Q: The target is a DUF4136 domain-containing protein from Opitutaceae.

Target sequence: MRLLLLIVSLASLTACSSTDIRRDPATDLNQFKRFYVETRINDNHATDAVIAAELRSLGFEATHGHLTMIPDDIDVLITYDARWTWDFRSYLINLEITAQHPRTLKLIATGNAHHPGITKKEPAKMVRAIFKKFFKQT

Starting nanobody sequence: QVQLVESGGGLVQPRGSLRLSCAASGFTFYYGRMSWYRQAPGKEREMVSTINIFTGYTNYSDSVKGRFTISRDNAKNTVYLHMNSLKPEDTAVYYCNAGAFSDGPWGQGTQVTVSS

This is the structural model for those sequences.
């Protein structure tokens, strides 16, 4: 009984995080140069800036802003959906990132990182989890 | 299995130049990029430069922009870091990396020392 309770307690501390992606096998995101991250109206956490910074760390050109400010020469449009919750501070529990052709909106890739657990994860780490899968060679 | 071997490090005077090489073997690049990182004693490893091996697009940290140039030779699976106008603060072990976000694989490193 006590050992089983300890095992359950330890399991709950490891929280079930997941990262899933789906991508067009005909399109390799590594072949693009310029990315634009759409600023989401209801995001008060500057998640678009975090996403753009992580793309730049991978060696891409990346900017962010509203769709009315999109440069003419963007190769990939990045959109996202971020779900935040509160426990003494805001923390990110779910992040979806979508990569599309900027003119046709044809899907190139979509990914979802979910971290509903007891431990809080930096938004940048959730972005990295998705992008490791987006940009991995097949 | 990918293996990365850096070379070209050494001792150099301030405002001097060096060329580092990173030879890759094993199989093709995992993330379509090669990066140089550096680590000074007591500091965290930091990104220096990245090249997309398909498009040739390059990116640099602010601390090295205009002084360092990354290039590649796809026929030899080799990436170079041309370092000009070297400063004492460029003293570090330089590593090449074929992963993403500081994931491996990593090379063994090559020491660059810029005398003061």

A: Every structure and outcome discussed here is predicted, and none is measured.

Q: Does Y57->D + D103->E leave the nanobody's binding affinity intact?

A: No, predicted affinity drops. In the starting binder, Y57 in CDR2 lies against target K33, G59, F60 and E61, while D103 in CDR3 forms a salt bridge with target K132. The candidate has no reliable pose. Trading a ring for a negative charge near target E61 may hurt, but either mutation could be responsible. The starting design remains the reference, the best so far and the base for further mutations.

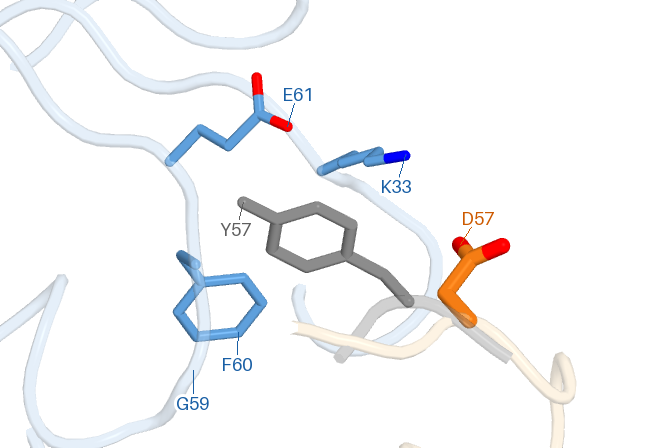
Y57->D beside target K33, G59, F60 and E61, with the old side chain gray, the new one orange and target residues blue. In every panel, a dashed line is a polar contact in that particular model; a bond that most other predictions lack is treated as absent in the text.

Q: How does Y31->R + F101->W compare with the reference?

A: It probably underperforms, so the reference stays. Binder Y31 in CDR1 rests on target K132, F135 and K136, and binder F101 in CDR3 sits among target E54, L58, R128, F131 and K132. How the candidate docks is uncertain. Arginine might be repelled by the lysines, or tryptophan might be too bulky.

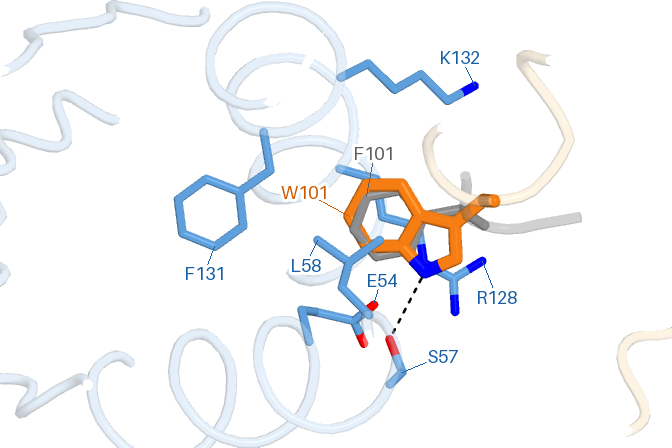
F101->W among target E54, L58, R128, F131 and K132.

Q: I wonder what T50->V does to recognition of the target.

A: Predicted recognition improves. Binder T50 in CDR2 only grazes target S57, L58 and G59, whereas valine settles against L58 and G59. Replacing a hydroxyl with a methyl keeps the branched shape and probably suits this partly nonpolar surface. This candidate becomes the reference.

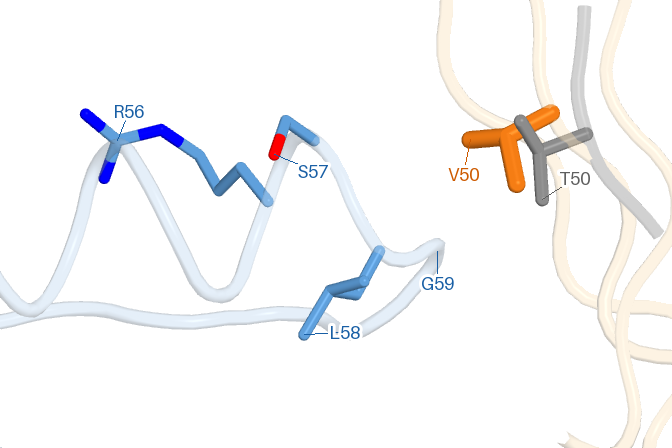
T50->V beside target R56, S57, L58 and G59.

Q: Is the R33->N + V50->Q candidate predicted to be the better binder?

A: No, it is predicted to be far worse, and is set aside. Binder R33 in CDR1 hydrogen-bonds to target N30 and the backbone of L58, and leans on L58; asparagine keeps only the packing. Glutamine at binder position 50 merely brushes the surface that valine covers. Binder N52 and N59 also lose hydrogen bonds to the target backbone, suggesting that the disruption spreads.

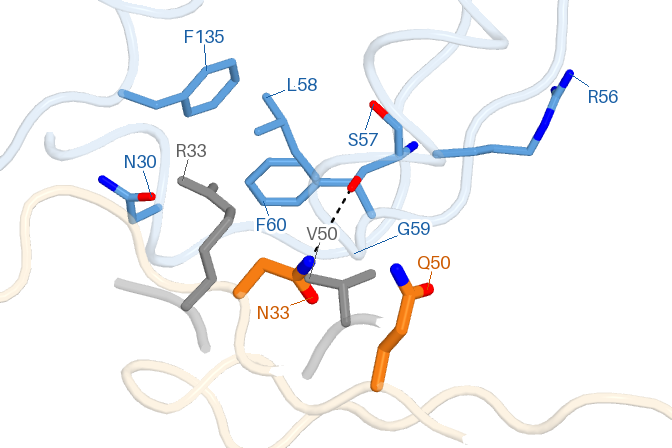
R33->N + V50->Q near target N30, R56, S57, L58 and G59.

Q: True or false: G32->S + A100->P would outperform the reference.

A: True, it is predicted to bind better, and both mutations are carried forward. Serine in CDR1 hydrogen-bonds to target N30 and Q137, which glycine hardly reaches. Proline only skims target L58, K132 and F135, though it may stiffen CDR3. Binder N52 gains a hydrogen bond to the backbone of target G59, while binder Y30 and Y31 lose contacts. Neither mutation can be credited alone.

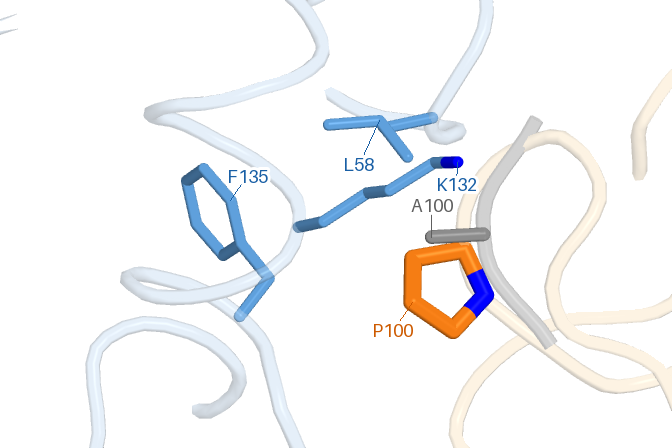
A100->P near target L58, K132 and F135.

Q: Does T28->E + S32->G leave affinity intact?

A: No, computed affinity falls, and the reference holds. Binder position 28 has no lasting target contact with either side chain. Returning to glycine at 32 removes the hydrogen bonds to target N30 and Q137, and binder N52 loses its bond to target G59. That suggests serine is useful, although the added charge could also matter.

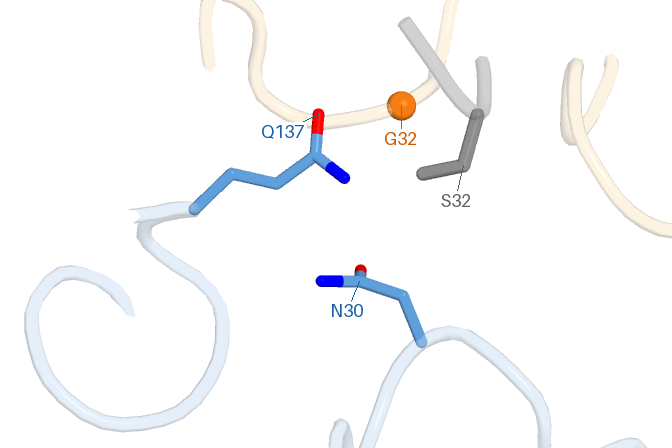
S32->G beside target N30 and Q137.

Q: Evaluate Y31->G + Y57->H against the reference.

A: It probably underperforms and is not kept. Glycine gives up binder Y31's faint contact with target Q137. Histidine at 57 still meets target F60 and E61 but no longer G59, whose backbone also loses its hydrogen bond with binder N52. A smaller, more polar ring or a looser CDR1 could explain the decline.

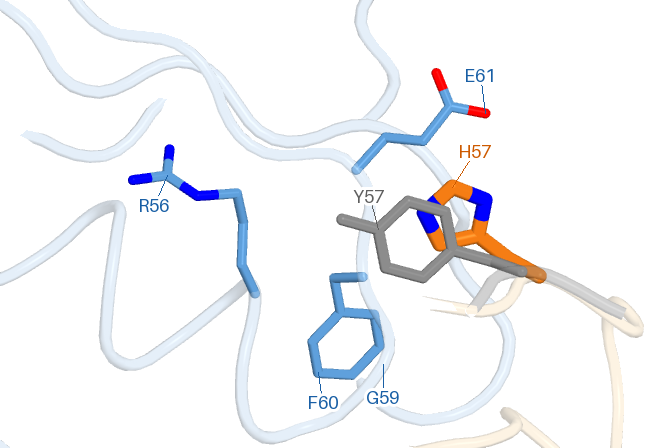
Y57->H beside target R56, G59, F60 and E61.

Q: What effect does R33->D + F101->L have on recognition?

A: Predicted recognition suffers greatly, so the reference stands. No dependable pose emerges. Aspartate is short and oppositely charged, so it is unlikely to replace binder R33's hydrogen bonds to target N30 and L58. Leucine offers less surface than binder F101 to the patch around target L58 and F131.

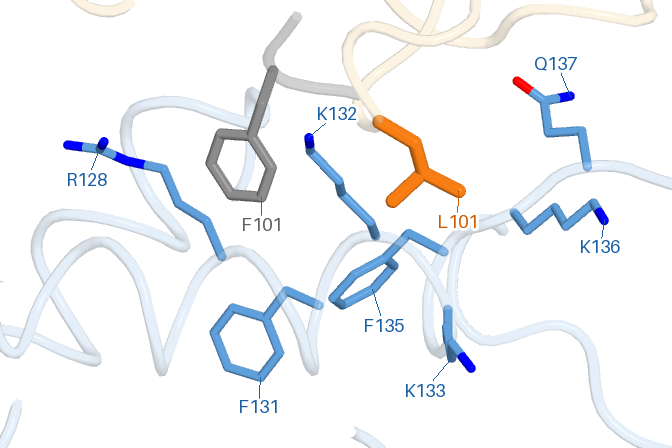
F101->L, laid onto the earlier design's pose, with target R128, F131, K132 and F135.

Q: Is V50->T + Y57->R predicted to make the better binder?

A: No, it is predicted to be much worse, and both mutations are dropped. In the reference, binder V50 contacts target S57 and G59, and binder Y57 covers target G59, F60 and E61. The candidate cannot be placed with confidence. Both positions become more polar, which may weaken packing despite arginine's possible attraction to target E61.

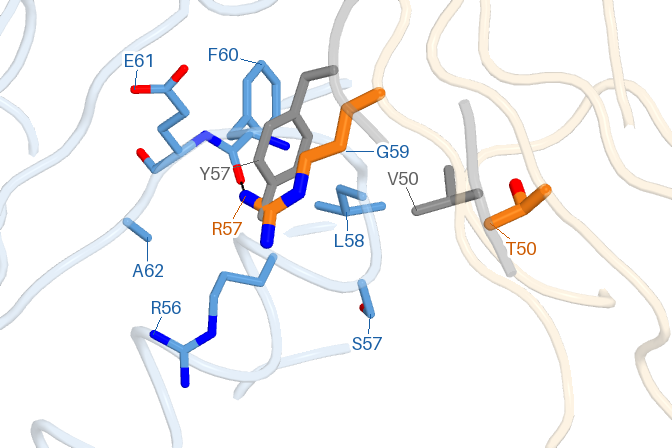
V50->T + Y57->R along target S57, G59, F60 and E61.

Q: True or false: R33->W + V50->Q would outperform the reference.

A: False, it is expected to underperform by a wide margin, leaving the reference unchanged. Its binding geometry is unresolved. Tryptophan probably cannot reproduce binder R33's hydrogen bonds to target N30 and L58, and glutamine puts a longer, polar side chain where valine meets target S57 and G59.

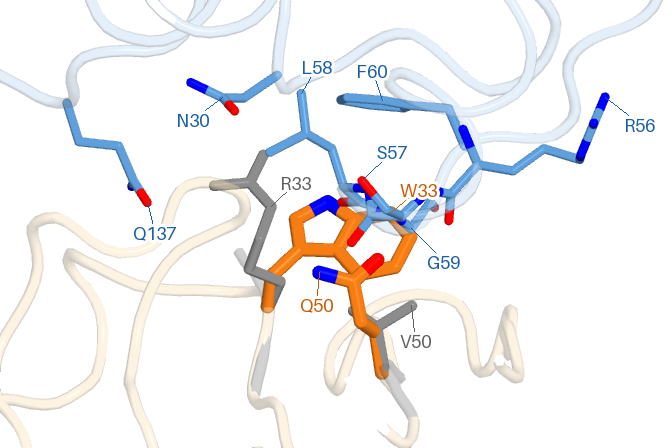
R33->W + V50->Q, laid onto the earlier design's pose, with target N30, S57, L58 and G59.

Q: Does affinity stay intact with Y57->Q + N59->R?

A: No, predicted affinity drops sharply, and the candidate is discarded. It removes the binder's ring from target G59, F60 and E61, and adds a positive charge where binder N59 touches target R56. Lost packing and charge repulsion are plausible causes, but there is no trustworthy pose to check them against.

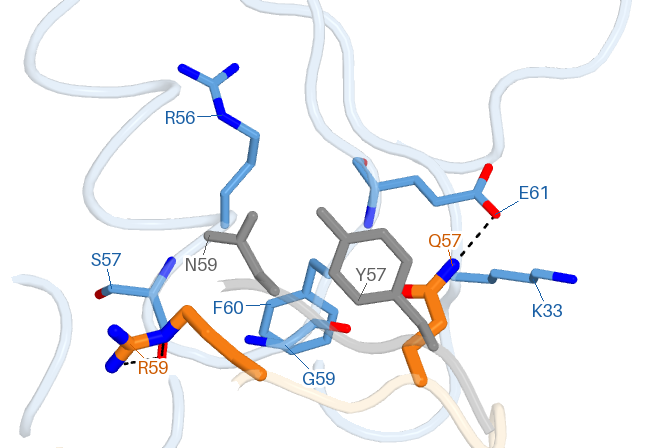
Y57->Q + N59->R near target R56, G59, F60 and E61.

Q: How does M34->I + F54->L fare against the reference?

A: It probably outperforms it, and becomes the new reference. Binder F54 in CDR2 has no persistent target contact at this stage, whereas leucine nestles against target Q31, perhaps because a smaller, flexible side chain fits more easily. Binder position 34 makes no stable target contact before or after, so any contribution from isoleucine is presumably indirect. The two effects cannot be separated.

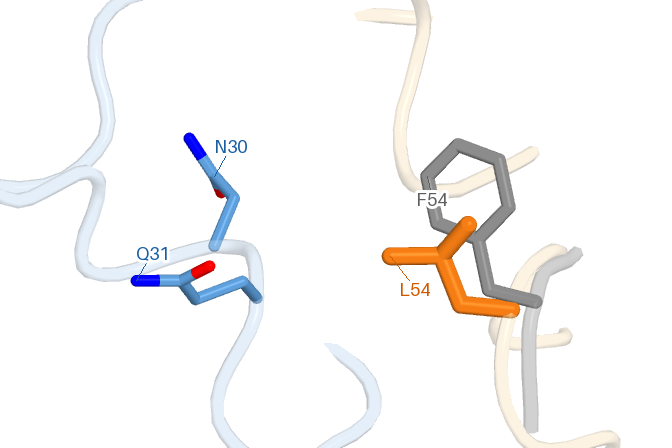
F54->L beside target N30 and Q31.

Q: I wonder how Y31->F + Y57->F affects recognition.

A: Predicted recognition looks essentially the same, so the reference is retained. Binder F31 grazes target Q137 and binder F57 lies on target G59, F60 and E61, just as the tyrosines do. Both hydroxyls appear dispensable, which points to the ring as the useful feature at 57.

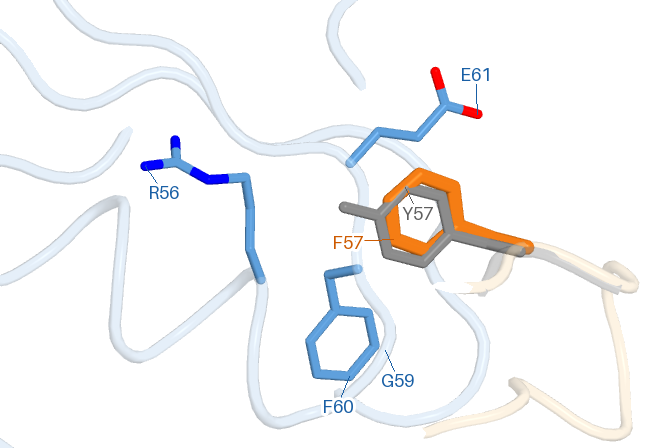
Y57->F beside target R56, G59, F60 and E61.

Q: Is the N52->F candidate predicted to be the better binder?

A: No, it is predicted to be far worse and is not adopted. Phenylalanine in CDR2 touches target N30, G59 and F60 but cannot make asparagine's hydrogen bond to the G59 backbone. Binder Y30, S32 and R33 also lose contacts with target Q137, N30 and L58, respectively. The bulky ring seems to gain packing at the expense of its neighbours.

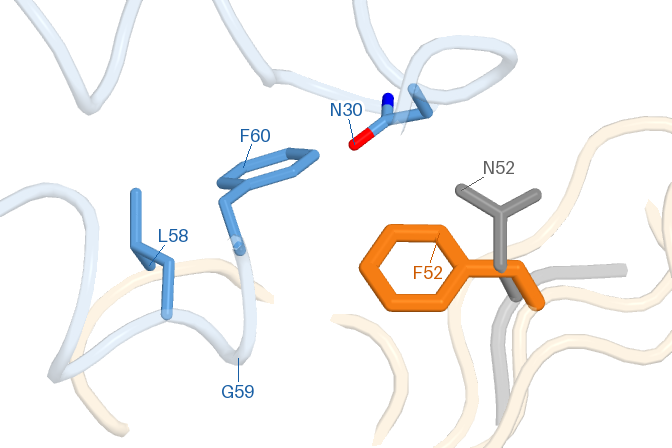
N52->F, with the old binder laid onto the new pose, near target N30, L58, G59 and F60.

Q: True or false: S32->T + N52->R would outperform the reference.

A: False, its modelled binding is much weaker, and the reference stays. Binder T32 still touches target N30 and makes a backbone hydrogen bond with Q137. Binder R52 forms new hydrogen bonds to target N30 and L58, but the bond to G59 disappears, as does binder R33's bond to L58. The new arginine may compete with R33, so added hydrogen bonds need not mean a better fit.

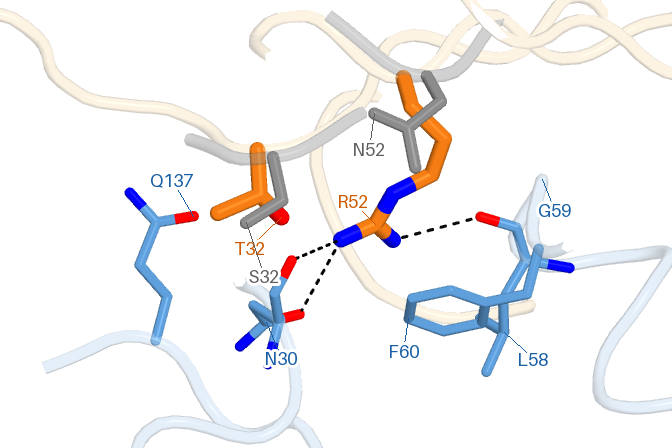
S32->T + N52->R near target N30, L58, G59, F60 and Q137.

Q: Does R33->W alone leave affinity intact?

A: No, predicted affinity falls steeply, so arginine stays. The candidate has no convincing pose, but this single mutation isolates binder position 33. Arginine's slender chain rests on target L58 while its tip can donate hydrogen bonds to target N30 and the L58 backbone, a combination that a rigid indole probably cannot supply.

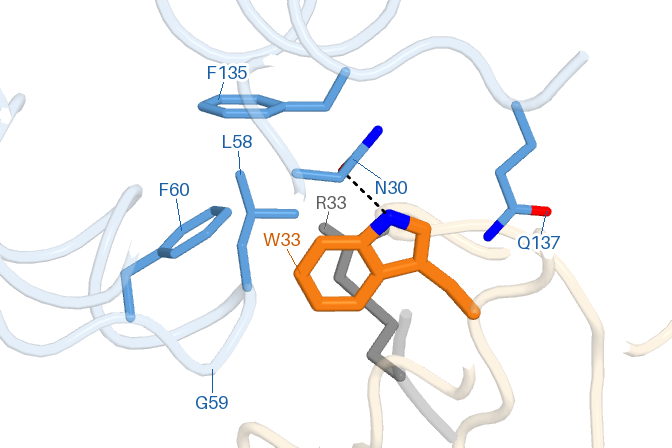
R33->W among target N30, L58, G59 and F135.

Q: Evaluate V50->L against the reference.

A: It probably matches the reference, which keeps its valine. Leucine only brushes target S57, where valine sits against S57 and G59. Binder R33 loses its hydrogen bond to the backbone of target L58 and gains one to that of F135, while binder Y31 picks up target N30 and Q31. The gains may offset the losses.

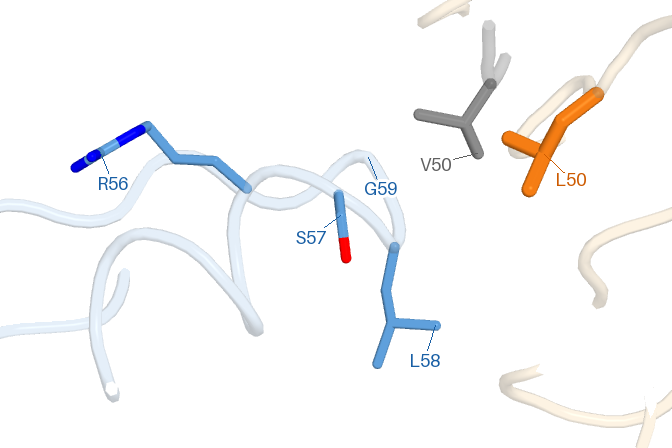
V50->L beside target R56, S57, L58 and G59.

Q: What does F101->G + S102->T do to recognition?

A: Predicted recognition suffers severely, and neither mutation is kept. Glycine removes the binder's ring from target E54, L58, R128, F131 and K132, and may loosen CDR3. Threonine could in principle preserve binder S102's hydrogen bond to target K132, but the pose is too uncertain to tell. The missing ring is the likelier cause, though it is not isolated.

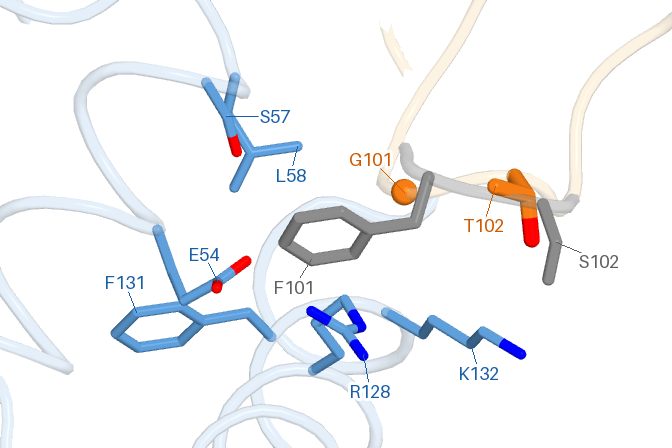
F101->G + S102->T, laid onto the earlier design's pose, with target E54, L58, R128, F131 and K132.

Q: Which design is best overall?

A: The one carrying G32->S + M34->I + T50->V + F54->L + A100->P. It is predicted to bind far better than the start, with a confidently modelled interface.

Final sequence: QVQLVESGGGLVQPRGSLRLSCAASGFTFYYSRISWYRQAPGKEREMVSVINILTGYTNYSDSVKGRFTISRDNAKNTVYLHMNSLKPEDTAVYYCNAGPFSDGPWGQGTQVTVSS

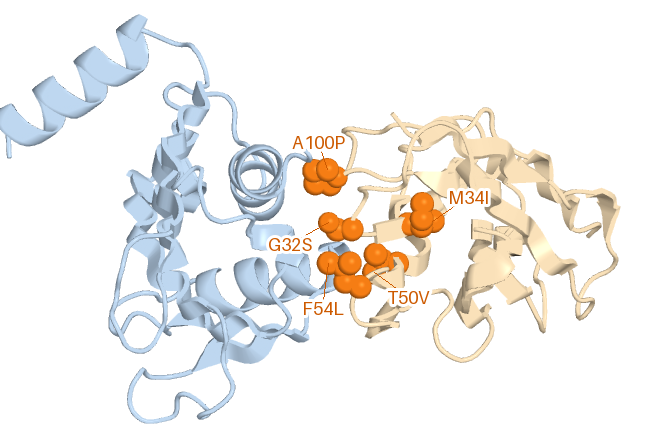
The whole final complex, with the target pale blue, the binder pale orange and side chains that differ from the start as orange spheres.

Q: What does this target want from a binder?

A: The predictions favor a closely fitted polar core on the binder: serine at 32 for target N30 and Q137, arginine at 33 for target N30 and L58, and a compact asparagine at 52 for the backbone of target G59.

Around that core they favor tyrosine or phenylalanine at binder position 57, over target G59, F60 and E61, along with phenylalanine at 101, against target L58 and F131, and an aliphatic valine or leucine at 50. Binder L54 and P100 add packing, while binder S102 and D103 engage target K132. Only positions 33, 50 and 52 are changed singly, so the other preferences are less certain.

The predictions argue against tryptophan at binder position 33 and bulky side chains at 52. From paired mutations, they also discourage shortening R33, putting polar side chains at 50, replacing the ring at 57 with a charged or more polar group, and making F101 either larger or smaller.